# Fitting an antibody to a winged helix regulator

The starting design is an antibody Fv, a pair of heavy and light variable domains, and it has no well-defined position on its target, a winged helix family transcriptional regulator from Lachnospiraceae. All structures and binding outcomes here come from a structure prediction model rather than from measurement.

The target, possibly one domain of the full protein: MGKMLVISFKDDNDEKVFHEVVNLLEQYEFQDMKEIKYQPVLTFDNFVVDPQELSVKKDGRLLDFNYREFSLLYLLASHKGMVFKYDYLYEILWGDHYIQETNSNITSLVSGVRTMIEKDTKHPRYILTVRGIGYRFNASYSEST

The starting design: VH: QVQLQESGPGLVKPSETLSLTCTVSGFSGRGGLWHWVRQAPGKGLEWLGVIHSYALANYNTPFTSRLTISVDTSKNQFSLKLSSVTAADTAVYYCARIIVVALVHWGQGTLVTVSS VL: EIVLTQSPDFQSVTPKEKVTITCRASQSVSSYLHWYQQKPDQSPKLLIKHASTLQSGIPSRFSGSGSGTDFTLTINSLEAEDAATYYCQQSKSDPWTFGQGTKLEIK

Computed backbone of the complex, before any changes:
């Protein structure tokens, strides 16, 4: 008679606990122990971000996102309220060393994503500018799952 | 001085899973975009997929059901698993790193042969 | 998916001559087109990025031009070490795709 335990760890604060649990369990011989990455579908009003399909739908319509655009949106939306600085965003999304001249790459990427998801790009509701620092996803929106 | 090195079995039986690891050295950034590309003998280059250091992966369309790319940032490694292999999957497999728009750093490649 | 078609598939060329290789995309890739050189038993090496920008450490006899759907790699004054297969690659749209390659031999 076998038993299965499933535990979901949803945020970075749980990462230390996750590793402590894994380290504890490694002292025992289990039949099968697997780690599955938790990447939920995010839902904001009628705006859906699906990391398995790499798709963004707004009002039921599929938006034309490429991988870098999707990656920006998902990174921000899965950590809503967290400020992502220019240097962090550039190094994650372009894979190169940040210099201040590369800020235009980030602002262009954000502008492109805003054009697709914002009703009024002059008054964005989802991706918010933190002047002189970077960007954050609006903390007022709830995520599904 | 970023360096990438592929490792894994050079021979895989049909219907089994091909598993490769790319070990990264000389990289001290916050993250990266890590790619897999393959080349069948005498053929051209085929892009397989990419992963961010925070584990968001994207795959070429024919591989979406068979391919898994994963990253282990604690070991500076990323890996490829391709399930249900056939002779058509015999190729040299390269790991590569994007800088800005293009694949600048490449591993040396490892030949994987799918044969009984 | 964006198909990249290179021309020619193969070319045998005399040293010191000018070589032109073309890449045609099935739909616009803007300037997100890159060129790689691959010698036998070696990994690909980036030559030209973003249509026309020479990668650091690449000899100036290599140049790239074009935008949209039509792109050209040019080798001015071919040298013996330039015998290789050349690939174009687009990064505008997922999935990323390569051209079929152009094999260049020295007479």
């Amino acid at each position: 008679m076998g038993k299965m335990l499933v535990i979901s760890f949803k945020d970075d604060n749980d990462e230390k606990v996750f590793h402590e649990v894994v380290n504890l369990l490694e002292q025992y011989e289990f039949q099968d122990m697997k780690e599955i990455k938790y990447q939920p579908v995010l839902t904001f009003d009628n705006f859906v971000v699906d990391p398995q399909e790499l798709s963004v739908k707004k009002d039921g319509r599929l938006l034309d996102f490429n991988y870098r655009e999707f990656s920006l949106l998902y990174l921000l939306a899965s950590h809503k309220g967290m400020v992502f600085k220019y240097d962090y965003l550039y190094e994650i999304l372009w894979g190169d060393h940040y210099i201040q001249e590369t800020n235009s790459n980030i602002t262009s990427l954000v502008s492109g994503v805003r054009t697709m998801i914002e009703k009024d790009t002059k008054h964005p509701r989802y991706i918010l500018t933190v002047r002189g620092i970077g960007y954050r996803f609006n903390a007022s929106y709830s995520e599904s799952t | 001085q970023v360096q990438l090195q592929e490792s894994g079995p050079g021979l895989v039986k049909p219907s089994e899973t091909l598993s490769l690891t790319c070990t990264v050295s000389g990289f001290s950034g916050r993250g990266g975009l890590w790619h897999w590309v393959r080349q069948a003998p005498g053929k051209g280059l085929e892009w397989l997929g990419v992963i961010h250091s925070y584990a968001l992966a994207n795959y070429n369309t024919p591989f979406t059901s068979r391919l898994t790319i994963s990253v282990d940032t604690s070991k500076n490694q990323f890996s490829l698993k391709l399930s249900s292999v056939t002779a058509a999957d015999t190729a040299v497999y390269y790991c590569a790193r994007i800088i800005v728009v293009a694949l600048v750093h490449w591993g040396q490649g490892t030949l994987v042969t799918v044969s009984s | 998916e964006i198909v990249l078609t290179q021309s020619p598939d193969f070319q045998s060329v005399t040293p010191k001559e000018k070589v032109t290789i073309t890449c045609r995309a099935s739909q616009s890739v803007s300037s997100y087109l890159h060129w790689y050189q691959q010698k036998p038993d070696q990994s690909p090496k980036l030559l030209i990025k973003h249509a026309s920008t020479l990668q650091s450490g690449i000899p100036s006899r290599f140049s790239g031009s074009g935008s949209g759907t039509d792109f050209t790699l040019t080798i001015n004054s071919l040298e013996a070490e330039d015998a290789a297969t050349y690939y174009c690659q687009q990064s505008k749209s997922d999935p990323w795709t390569f051209g079929q390659g152009t094999k260049l031999e020295i007479k």

Residues are numbered sequentially along each chain, not by an antibody numbering scheme. Each mutant is built on and compared with the baseline, the best design so far.

## 1. Heavy N58S

Serine replaces the longer asparagine at heavy 58 in CDR-H2, which has no assignable partner in the unsettled starting complex. Predicted affinity falls, and the baseline stays. The mutant's placement is also uncertain, so contacts offer no explanation.

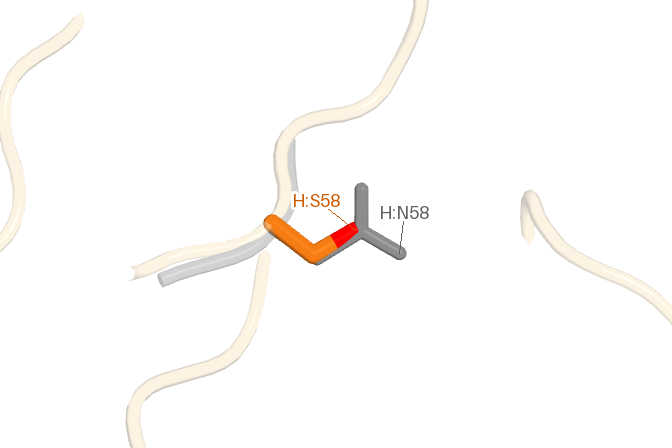
Heavy N58S, with the old binder overlaid on the new pose: the old side chain is gray, the new one orange, and no target residue (otherwise blue) is near enough to draw. These views use one predicted model apiece and draw its polar contacts as dashes; the text goes by what most predictions agree on, which may be fewer bonds.

## 2. Heavy Y54F/A57L

Two CDR-H2 residues without known contacts change together, heavy Y54 losing its hydroxyl and heavy A57 growing into leucine. The pair lowers predicted affinity and is dropped. The antibody still does not settle, and neither mutation can be singled out.

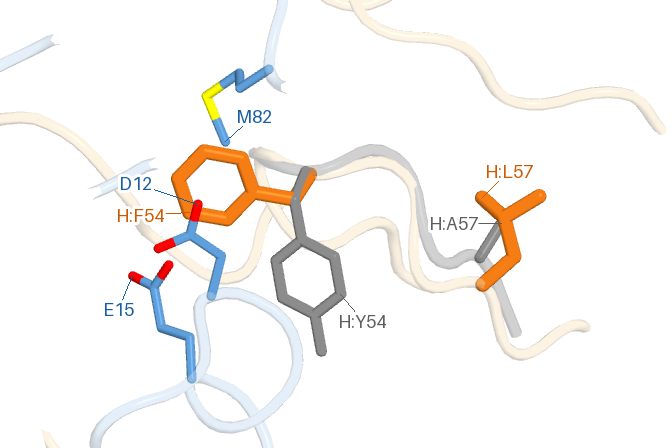
Heavy Y54F/A57L near target D12, E15 and M82, with the old binder overlaid on the new pose.

## 3. Heavy R30S

In CDR-H1, the long, positive heavy R30, whose partners are undefined, becomes a small, neutral serine. Predicted affinity falls, so arginine stays. The charge may be useful, but there is no reliable complex in which to check.

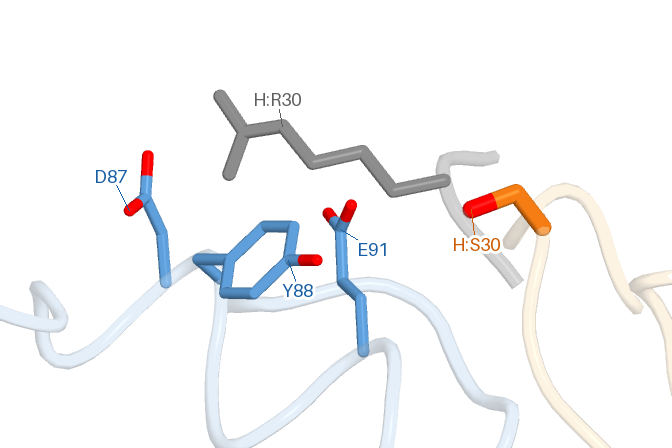
Heavy R30S with target D87, Y88 and E91.

## 4. Heavy L56A

This mutation trims heavy L56, another CDR-H2 residue with no established contacts, to a methyl group. The result is a fall in predicted affinity, and leucine is retained. Lost hydrophobic surface is a possible cause, though the binding position remains unresolved.

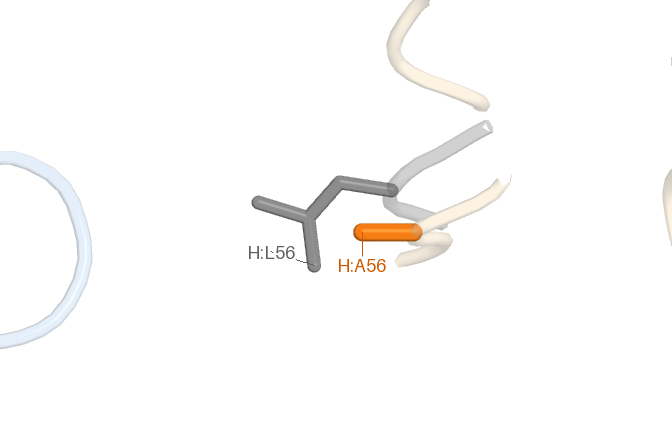
Heavy L56A, with the old binder overlaid on the new pose and no target residue close enough to draw.

## 5. Heavy R30K/V100Y

Lysine preserves the charge at heavy 30, while tyrosine puts a ring at heavy 100 in CDR-H3. Neither original residue has a clear partner. Predicted affinity drops, and both mutations are discarded. With the mutant also unsettled, the cause is unclear.

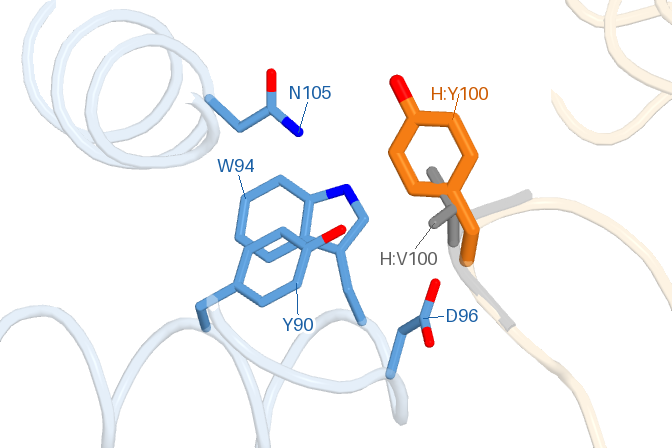
Heavy V100Y with target Y90, W94, D96 and N105.

## 6. Heavy V101D

Heavy V101, a hydrophobic CDR-H3 residue with no defined contact, becomes a negative aspartate. Predicted affinity rises sharply, making this the new baseline.

The antibody now takes a definite position, with heavy D101 forming a salt bridge to R68 on a target helix. Valine cannot pair with that positive charge, so the aspartate probably supplies an anchor.

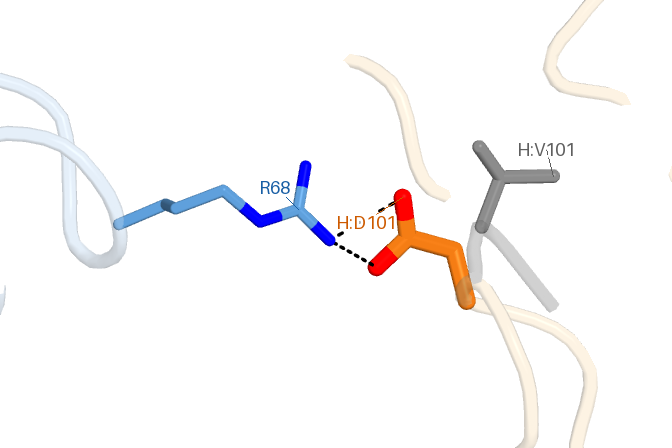
Heavy V101D with target R68.

## 7. Heavy R30H/V50I

In the baseline, heavy R30 forms salt bridges with target D87 and E91 and lies against target Y88, while heavy V50 in CDR-H2 touches target Y67. Changing them to histidine and isoleucine lowers predicted affinity, and neither is kept.

Heavy I50 still meets target Y67. Heavy H30 touches target Y88 and hydrogen bonds to target E91, but the salt bridges are gone. Short, mostly neutral histidine likely suits this acidic patch less well, although the isoleucine may also contribute.

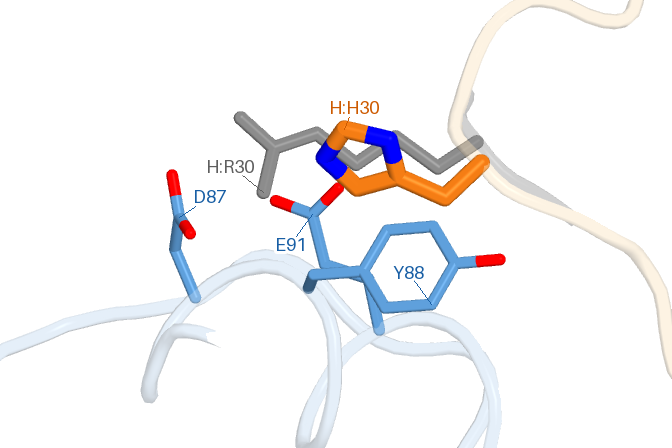
Heavy R30H with target D87, Y88 and E91.

## 8. Heavy V100L

Heavy V100 rests against target W94 and D96, and its backbone hydrogen bonds to that of W94. With the longer leucine here, predicted affinity falls steeply, so valine stays.

Leucine still touches target W94, but the backbone bond and the D96 contact disappear, and heavy L56 loses target P51. The extra length probably holds the two backbones apart and shifts the antibody.

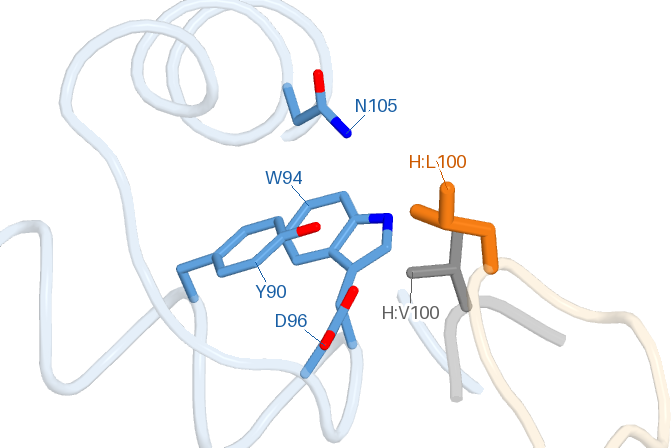
Heavy V100L with target Y90, W94, D96 and N105.

## 9. Heavy D101Y

Tyrosine replaces heavy D101, the salt bridge partner of target R68. A large fall in predicted affinity follows, and the baseline holds. The antibody no longer has a dependable placement. Since neither valine nor tyrosine settles it, negative charge looks like the important property here.

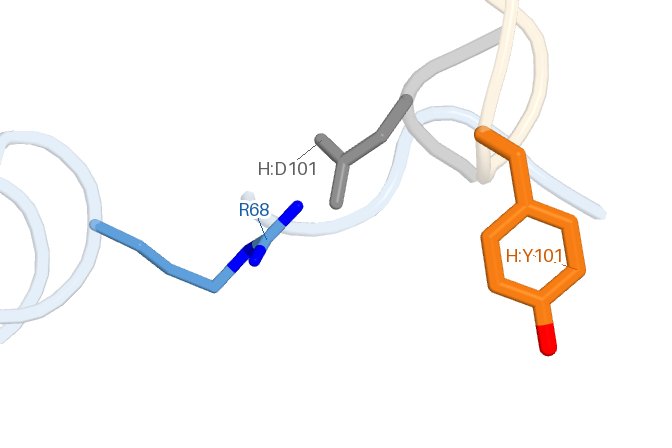
Heavy D101Y with target R68.

## 10. Heavy L33R

Heavy L33 in CDR-H1, which sits against target W94, becomes arginine. Predicted affinity plunges, and the mutation is dropped. The complex is too uncertain to assign new contacts, but a long, charged side chain plausibly fits poorly in this hydrophobic spot.

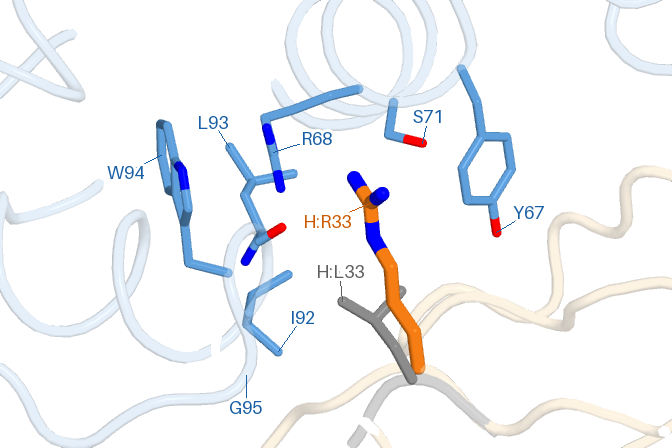
Heavy L33R overlaid on the baseline's pose, near target residues including R68, L93 and W94.

## 11. Heavy Y54L

Heavy Y54 hydrogen bonds to the backbone of target S71 and leans on target L75 and I92. Swapping it for leucine leaves predicted affinity about level, and the baseline keeps tyrosine. Leucine retains only the L75 contact, suggesting that the ring and its hydrogen bond are dispensable.

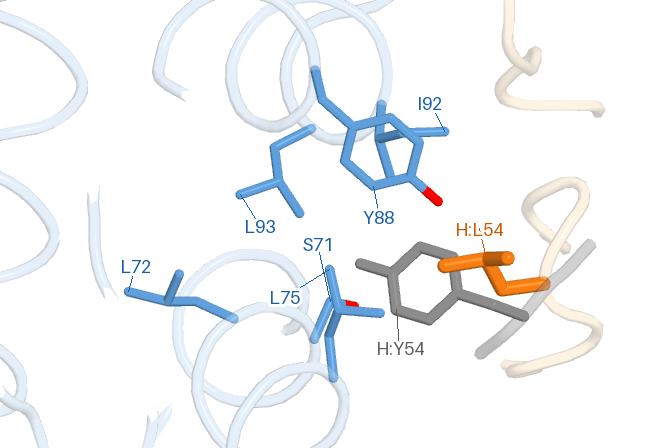
Heavy Y54L among target residues including S71, L75 and I92.

## 12. Heavy H52N/N58L

In CDR-H2, heavy H52 touches target Y67 and S71 and hydrogen bonds to the serine, while heavy N58 touches target L54 and Y67. They become asparagine and leucine, respectively. Predicted affinity climbs steeply, and both mutations enter the baseline.

Heavy N52 makes a backbone hydrogen bond with target Y67, and heavy V100 gains one with target R68. Heavy L58 keeps the same neighbors as its predecessor. Leucine may suit their hydrophobic surfaces better, and the smaller residue at heavy 52 may let the antibody sit closer, but the two effects cannot be separated.

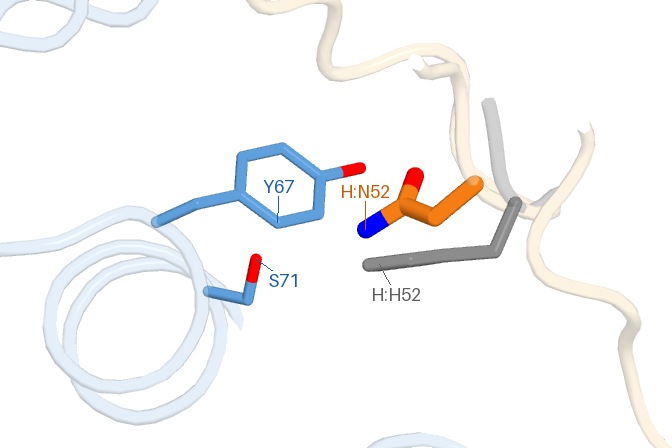
Heavy H52N with target Y67 and S71.

## 13. Heavy L33I

Heavy L33, still against target W94, changes to isoleucine, which branches nearer the backbone. Predicted affinity rises, and this mutant becomes the baseline. Heavy I33 reaches target L93 as well as W94, so the gain likely comes from a better hydrophobic fit at the same size.

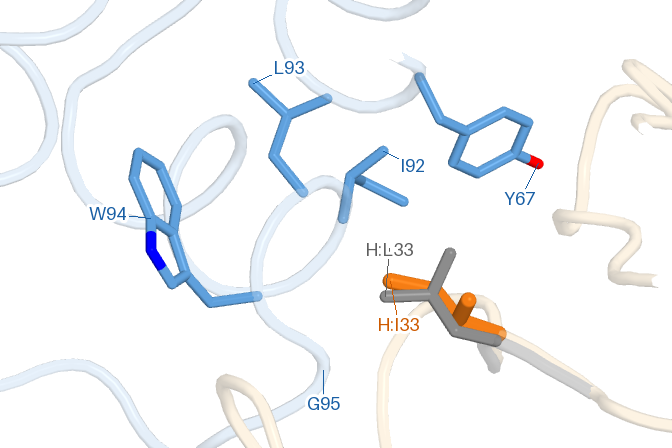
Heavy L33I with target Y67, I92, L93, W94 and G95.

## 14. Heavy Y54L/A55G

Heavy Y54 contacts target S71, L75 and I92, heavy A55 touches target K37, and both make backbone hydrogen bonds with target Q39. With leucine and glycine in their places, predicted affinity is essentially unchanged, and the baseline stands.

The K37 contact and the bond to the S71 backbone are lost. Meanwhile, heavy I33 reaches target G95, and heavy N52 gains hydrogen bonds to target Y67 and S71. These gains and losses may cancel.

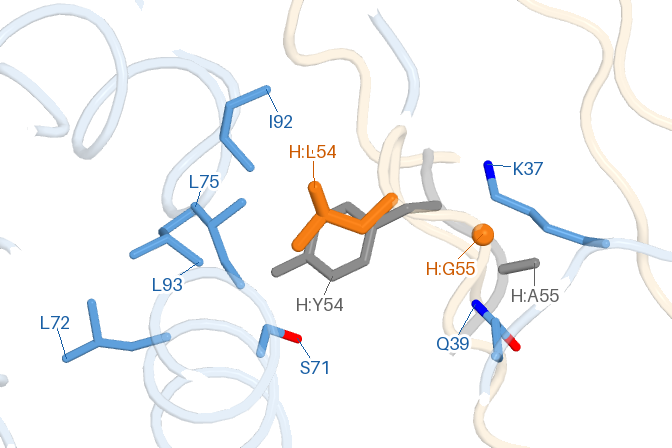
Heavy Y54L/A55G with target residues including K37, Q39, S71, L75 and I92.

## 15. Heavy V50Y

The compact heavy V50, in contact with target Y67, grows into tyrosine. Predicted affinity falls, so valine remains.

The ring still meets target Y67, and heavy N52 and L56 gain contacts nearby. However, heavy I33 loses target L93 and W94, and heavy V100 loses its backbone bond with target R68. The bulk seems to favor CDR-H2 at the expense of the other heavy loops.

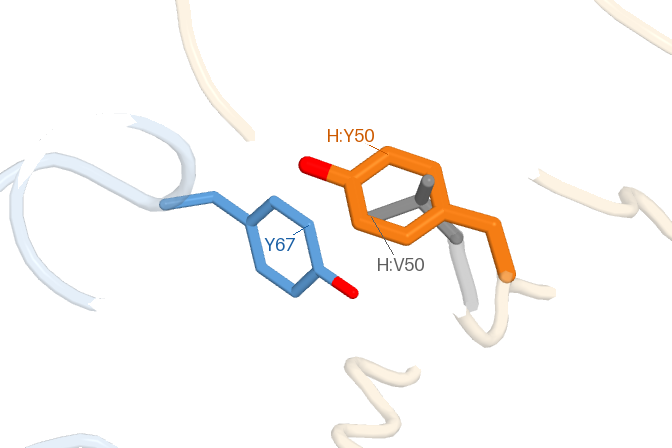
Heavy V50Y with target Y67.

## 16. Heavy V50L/light D94W

Heavy V50 touches target Y67, and light D94 in CDR-L3 hydrogen bonds to that residue's backbone. Replacing them with leucine and tryptophan sends predicted affinity far down, and neither is kept.

Both new side chains touch target Y67, and heavy N52 and L56 gain contacts, but the light chain's hydrogen bond is lost. Heavy I33 also leaves target L93 and W94, and the salt bridge from heavy D101 to target R68 breaks. Crowding around target Y67, from either mutation or both, is a likely cause.

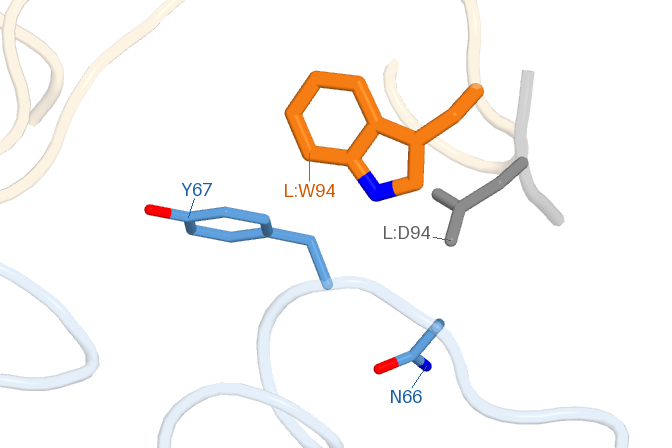
Light D94W with target N66 and Y67.

## What this target wants

The best design is mutant 13, which carries heavy L33I/H52N/N58L/V101D. It has a well-defined modelled interface and far higher predicted affinity than the start.

Its sequence: VH: QVQLQESGPGLVKPSETLSLTCTVSGFSGRGGIWHWVRQAPGKGLEWLGVINSYALALYNTPFTSRLTISVDTSKNQFSLKLSSVTAADTAVYYCARIIVDALVHWGQGTLVTVSS VL: EIVLTQSPDFQSVTPKEKVTITCRASQSVSSYLHWYQQKPDQSPKLLIKHASTLQSGIPSRFSGSGSGTDFTLTINSLEAEDAATYYCQQSKSDPWTFGQGTKLEIK

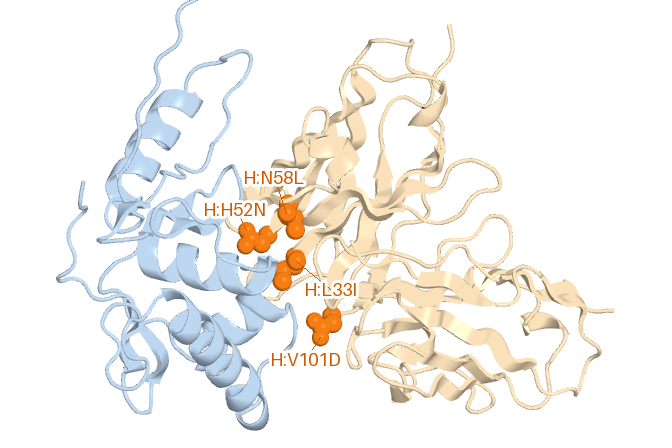
The whole final complex, with the target pale blue, the binder pale orange and side chains that differ from the start as orange spheres.

The predictions favor complementary charges: aspartate at heavy 101 for target R68, and arginine at heavy 30 for target D87 and E91. They also favor closely fitted hydrophobic side chains, with isoleucine at heavy 33 against target L93 and W94, and valine at heavy 100, where the backbone pairs with that of target W94.

Around target Y67, the preferred combination is heavy V50, N52 and L58 with light D94. Heavy L56 covers nearby target P51, F70, S71 and Y74, while heavy 54 accepts either tyrosine or leucine.

The predictions argue against removing the paired charges, putting arginine at heavy 33, trimming heavy L56, or adding bulk at heavy 50 or 100. On this surface, a larger side chain can keep its own contact while costing the antibody others farther away.